A nanobody against a DUF4178 domain-containing protein

A cysteine in a surface loop is the most distinctive residue of this site on the DUF4178 domain-containing protein of Caenorhabditis tropicalis. Aspartates lie near it, followed by a patch of valine, threonine and proline and then a helix. The structures and binding effects described here are computed estimates, and none has been measured.

Target sequence: MVMIIRRYDIPISYRWYEIVMEIDVQSHVRKIYLDSALVIEDNAYKLIDRRIDIEGKKVLIADCSEKLDYVVTVDDKPLAAHIEDHSKIYSTWEVTLPGGAKTKVVANRKSELETVYFRGKKLPGLTRTSILSGFWKLEWSYQEVEFKIEFRLEGTWSETLVMNKCIVPQFKPSTG

Starting nanobody: EVQLVESGGGLVQAGGSLRLSCVASGIIISLREMAWYRQPPGNERDWVATIFGSRTYYADSVKGRFTVSRDNAKNTLYLQMNSLEPEDTATYYCWDFNDDIWGQGTLVTVSS

Residues are numbered sequentially along each chain, without an antibody numbering scheme. In the starting model, the binder's CDR2 loop spans the target's Asp49, Asp63, Cys64, Val71, Thr73 and Pro78. CDR3 reaches the target's Ala80 and Thr175, and framework residues lie along the helix. Each step mutates the binder and compares the result with the parent sequence, the best design up to that point.

Step 1. Binding after mutating Leu31 to Asp and Glu33 to Tyr is predicted to be far weaker. In the parent sequence, Leu31 has no lasting contact with the target and Glu33 only grazes its Pro78 and Ala80. The variant cannot be placed on the target with confidence, so there are no new contacts to interpret, and neither CDR1 mutation can be blamed alone. Both are dropped.

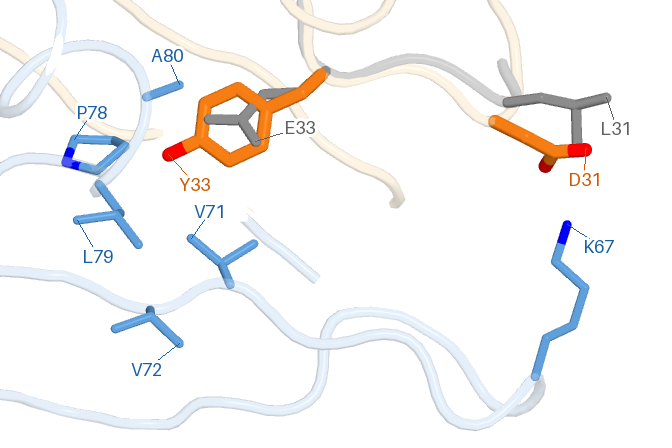
Leu31 to Asp and Glu33 to Tyr are overlaid on the parent's pose near Lys67, Val71, Pro78 and Ala80, with old side chains gray, new ones orange and target residues blue. The close-ups each come from a single predicted structure, whose polar contacts are dashed; only those that persist from model to model count as bonds in the text.

Step 2. The variant with Ile28 to Asp and Ser54 to Arg is predicted to bind the target better. Position 28, in CDR1, makes no stable contact before or after. In CDR2, Ser54 has a backbone-to-backbone hydrogen bond with the target's Cys64 and a second bond to that residue's backbone. Arg54 keeps the first, rests against Cys64 and forms a salt bridge with the target's Asp63. The charges are complementary, but this comparison cannot assign the gain to either mutation. Both enter the parent sequence.

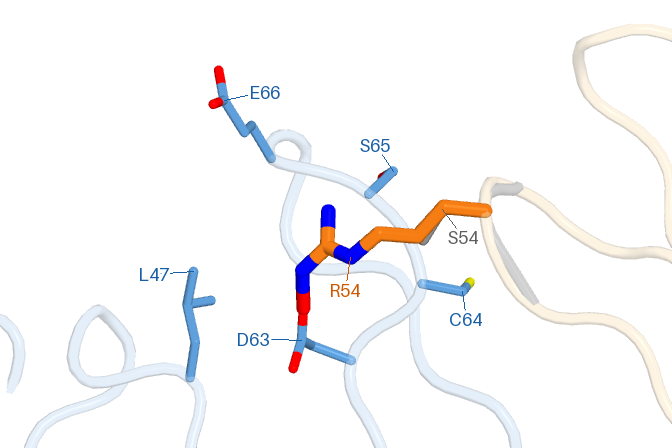
Ser54 to Arg is shown beside the target's Leu47, Asp63 and Cys64.

Step 3. As a result of Tyr57 to Phe, predicted affinity rises. Both rings sit on the target's Val71, Thr73 and Pro78, while the binder's Phe52 loses its contact with Val71. The contacts do not explain the gain, though a largely nonpolar patch may suit a ring without a hydroxyl. Phe57 is carried forward.

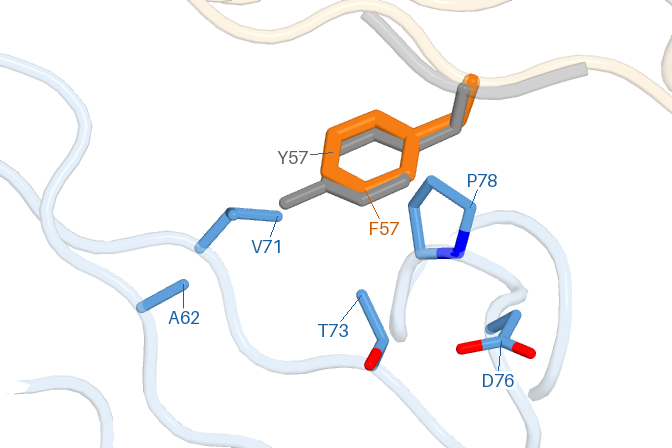
Tyr57 to Phe is shown with the target's Val71, Thr73 and Pro78.

Step 4. After Phe52 to Met, the binder is expected to bind more loosely. Phe52, in CDR2, lies against the target's Cys64 and Asp69, whereas methionine touches Cys64 and Val71. Both side chains are hydrophobic, so the loss suggests that a flat, rigid ring fits this surface better than a flexible chain. Phe52 stays.

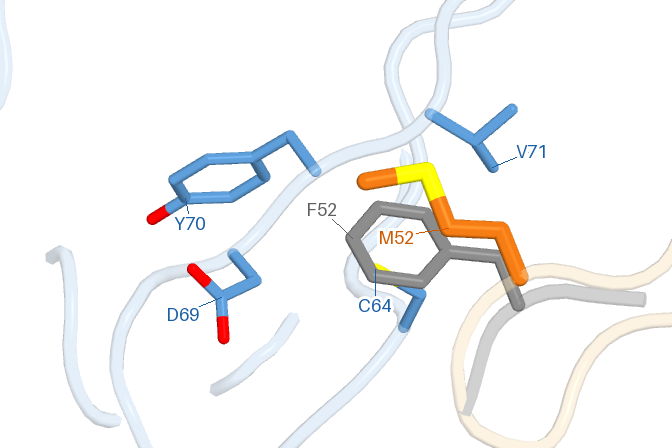
Phe52 to Met is shown among the target's Cys64, Asp69, Tyr70 and Val71.

Step 5. Modelled binding after Arg55 to Met is weaker. Arg55 forms salt bridges with the target's Asp49 and Asp63, hydrogen bonds to the backbone of Asp63 and leans on Cys64. Methionine offers only packing, against Ala62 and Cys64. The binder's Arg54 and Asp46 also lose their salt bridges, to Asp63 and Lys88 respectively, and its Asp100 comes close to the like-charged Glu84 of the target. Some new packing elsewhere apparently cannot make up for removing a positive charge from this acidic patch. Arg55 is retained.

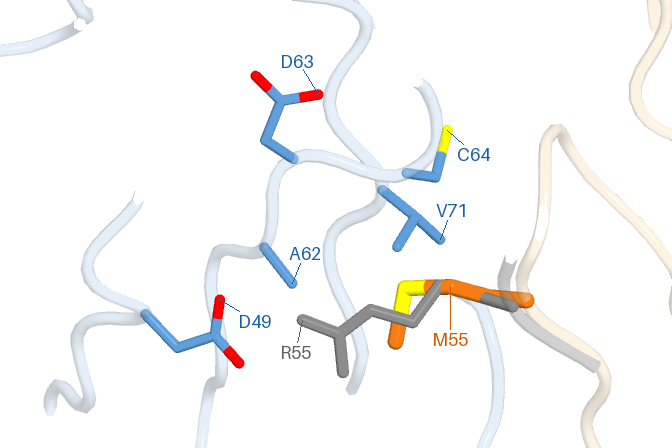
Arg55 to Met is shown with the target's Asp49, Ala62, Asp63 and Cys64.

Step 6. The Phe97 to His variant is predicted to bind the target far better. Phe97, in CDR3, rests on the target's Ala80 and Thr175. Histidine gives up Ala80, stays against Thr175 and adds a hydrogen bond to it. A polar partner for this threonine is the likely benefit, since a phenyl ring cannot make that bond. The gain comes even though the binder's Arg55 loses its salt bridge with Asp63. His97 joins the parent sequence.

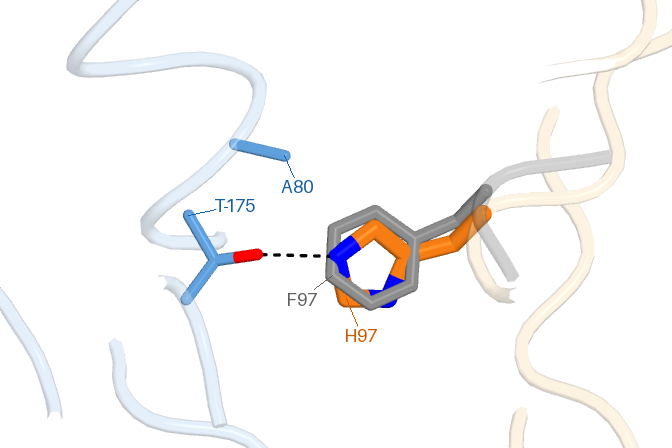
Phe97 to His is shown beside the target's Ala80 and Thr175.

Step 7. With Arg54 to Gly, computed affinity is essentially unchanged. The salt bridge with the target's Asp63 disappears, but the backbone hydrogen bond with Cys64 survives, and the binder's Phe57 picks up a contact with Ala62. Position 54 seems to contribute mainly through its backbone. The parent sequence keeps Arg54.

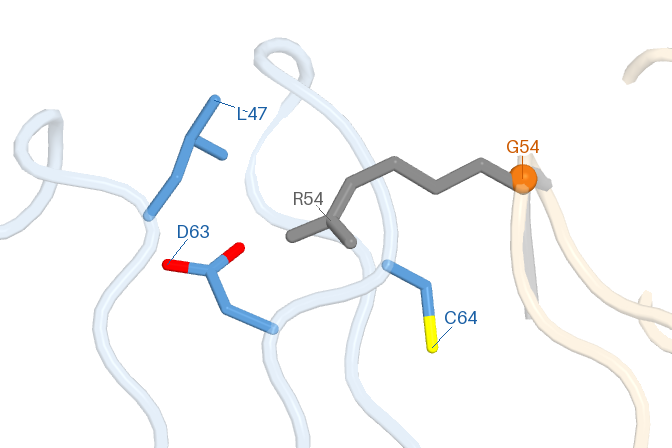
Arg54 to Gly is shown near the target's Leu47, Asp63 and Cys64.

Step 8. After Gly53 to Ser, the binder is expected to bind much as before. Glycine only brushes the target's Cys64, while serine sits against it and hydrogen bonds to its backbone. The neighboring Arg54 loses its salt bridge with the target's Asp63. The changes may offset each other, or both may matter little. Ser53 is not adopted.

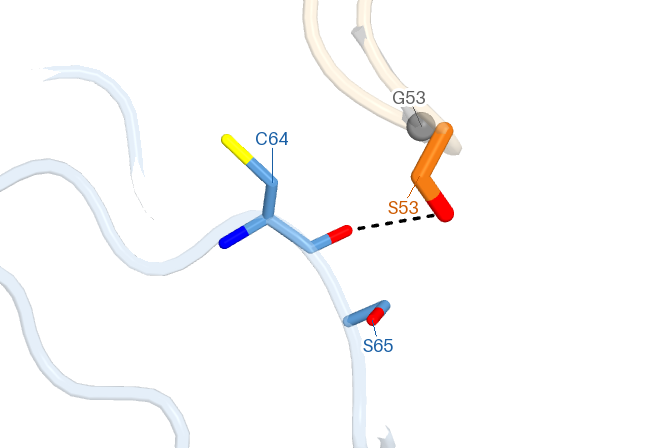
Gly53 to Ser is shown next to the target's Cys64 and Ser65.

Step 9. Predicted binding after Ser30 to Asn and Arg54 to Thr is about the same. Neither residue at CDR1 position 30 holds a contact with the target. Thr54 keeps the backbone pairing with the target's Cys64 and trades the Asp63 salt bridge for another hydrogen bond to the Cys64 backbone. The binder's Phe57 again reaches Ala62. This fits an undemanding position 54, and neither mutation is kept.

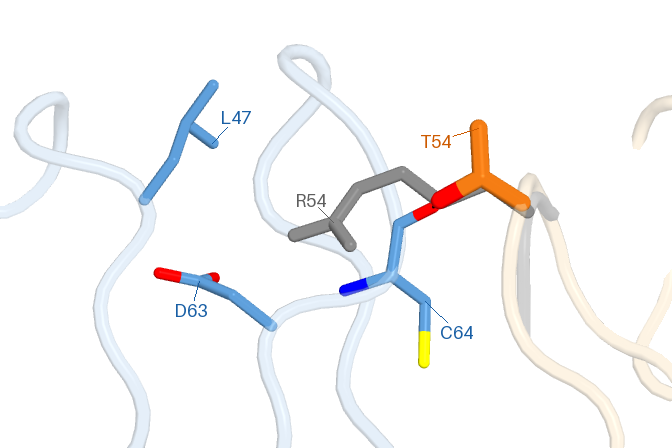
Arg54 to Thr is shown with the target's Leu47, Asp63 and Cys64.

Step 10. The variant with Glu33 to Asp and Phe52 to Asn binds the target worse in the prediction. Glu33 skims the target's Val71 and Pro78, and the shorter aspartate has no persistent contact. Phe52 now covers the target's Cys64, Asp69, Tyr70 and Val71, of which asparagine retains only Cys64. The binder's Arg55 regains its Asp63 salt bridge. Losing the ring is a plausible cause, in line with step 4, but the mutations are not separated here. Both are discarded.

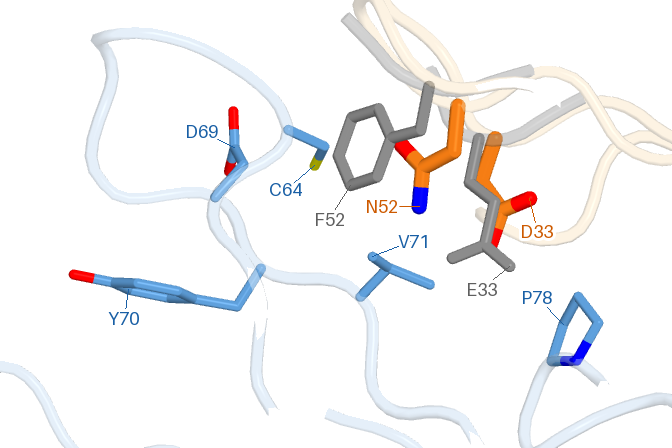
Glu33 to Asp and Phe52 to Asn are shown with the target's Cys64, Asp69, Tyr70, Val71 and Pro78.

Step 11. As a result of Thr50 to Leu, affinity is predicted to be neither gained nor lost. Both side chains at this CDR2 position touch the target's Pro78, but with leucine present the binder's Phe57 no longer does. The larger residue may simply take over packing that the ring already supplies. Thr50 remains.

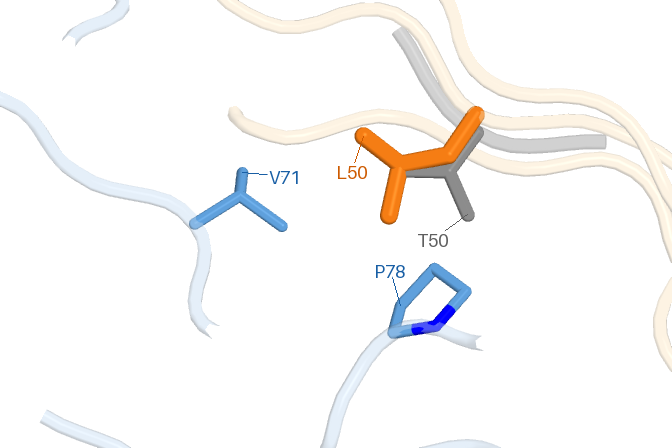
Thr50 to Leu is shown beside the target's Val71 and Pro78.

Step 12. After Arg54 to Leu, the modelled binder holds on about as tightly as before. Leucine cannot form the salt bridge with the target's Asp63, yet the backbone bond with Cys64 persists and the binder's Phe57 gains Ala62. Even a hydrophobic side chain appears acceptable here. The parent sequence is unchanged.

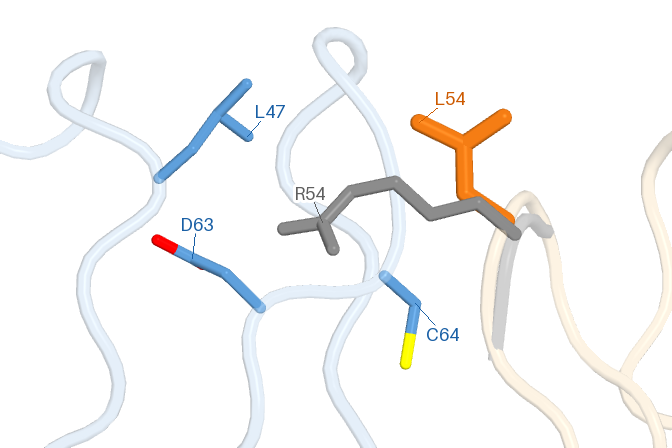
Arg54 to Leu is shown near the target's Leu47, Asp63 and Cys64.

Step 13. Binding after His97 to Asn is computed to be about the same. Asparagine preserves the hydrogen bond to the target's Thr175 without histidine's packing, and the binder's Arg55 recovers its salt bridge with Asp63. This supports the inference that hydrogen bonding matters more at position 97 than a ring does. His97 stays.

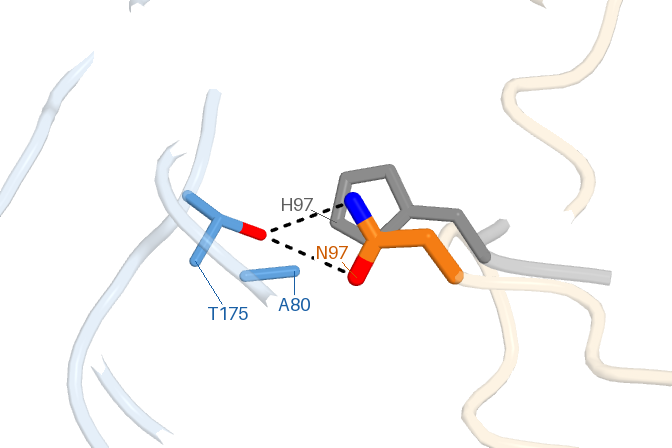
His97 to Asn is shown with the target's Ala80 and Thr175.

Step 14. The Leu31 to Trp variant is predicted to bind about as well as the parent sequence. Leucine has only a glancing contact with the target's Lys67, and tryptophan has equally faint ones with Cys64 and Ser65. The binder's Arg55 again bridges to Asp63. Position 31 probably lies too near the rim for extra bulk to help, and Leu31 is kept.

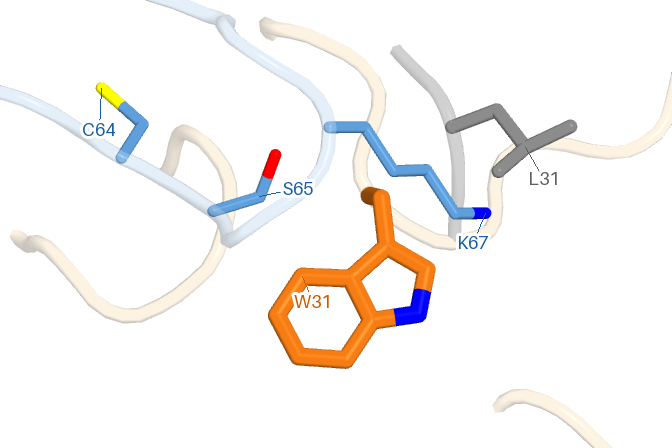
Leu31 to Trp is shown near the target's Cys64, Ser65 and Lys67.

Step 15. With Arg54 to Ser, which restores the starting residue, predicted affinity holds level. Serine loses the salt bridge with the target's Asp63 and makes both of its original hydrogen bonds to Cys64, while the binder's Phe57 contacts Ala62. Arginine is therefore dispensable in this background, and the contacts leave the gain in step 2 unexplained. Arg54 remains by default.

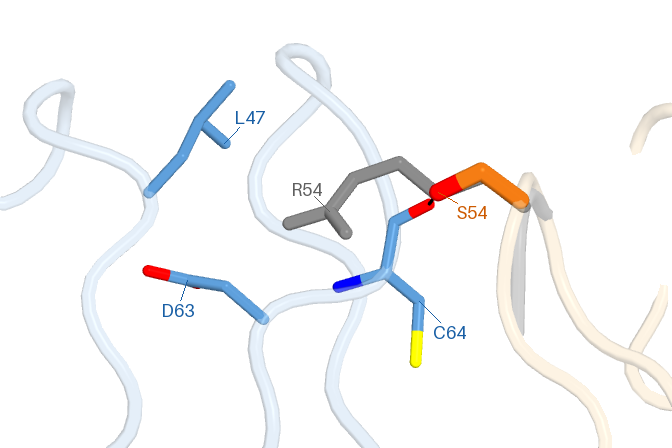
Arg54 to Ser is shown with the target's Leu47, Asp63 and Cys64.

The best design overall comes from step 6 and carries Ile28 to Asp, Ser54 to Arg, Tyr57 to Phe and Phe97 to His. It is predicted to bind far better than the starting nanobody, with a confidently modelled interface.

Final nanobody: EVQLVESGGGLVQAGGSLRLSCVASGIDISLREMAWYRQPPGNERDWVATIFGRRTFYADSVKGRFTVSRDNAKNTLYLQMNSLEPEDTATYYCWDHNDDIWGQGTLVTVSS

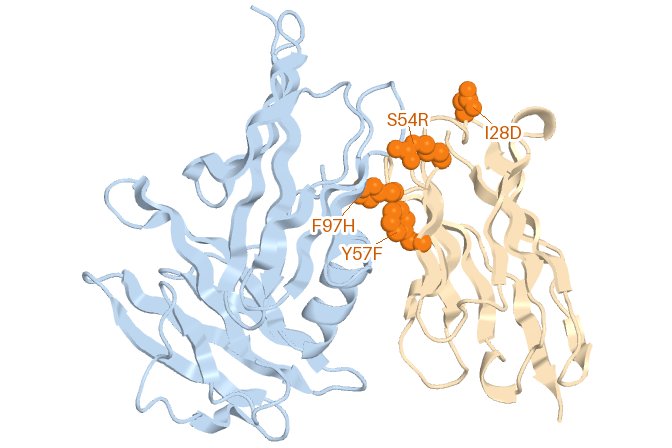
The final complex is shown with the target pale blue, the binder pale orange and the side chains that differ from the start as orange spheres.

The predictions favor a binder that grips the region around the target's Cys64 with CDR2. That means phenylalanine at position 52 over Cys64 through Val71, arginine at 55 facing Asp49 and Asp63, and phenylalanine rather than tyrosine at 57 on Val71, Thr73 and Pro78. Position 54 pairs its backbone with Cys64 and accepts arginine, glycine, threonine, leucine or serine. In CDR3, the models favor a hydrogen-bonding side chain at 97, histidine or asparagine, for the target's Thr175.

The binder's Tyr37, Glu44, Arg45, Asp46, Trp47 and Trp95 cover the target from Lys77 to Lys88, though no step tests them. Added bulk at binder positions 31, 50 or 53 brings no predicted benefit. The models argue against removing the ring at 52, replacing the charge at 55 with a nonpolar chain, returning to phenylalanine at 97, or combining Asp31 with Tyr33.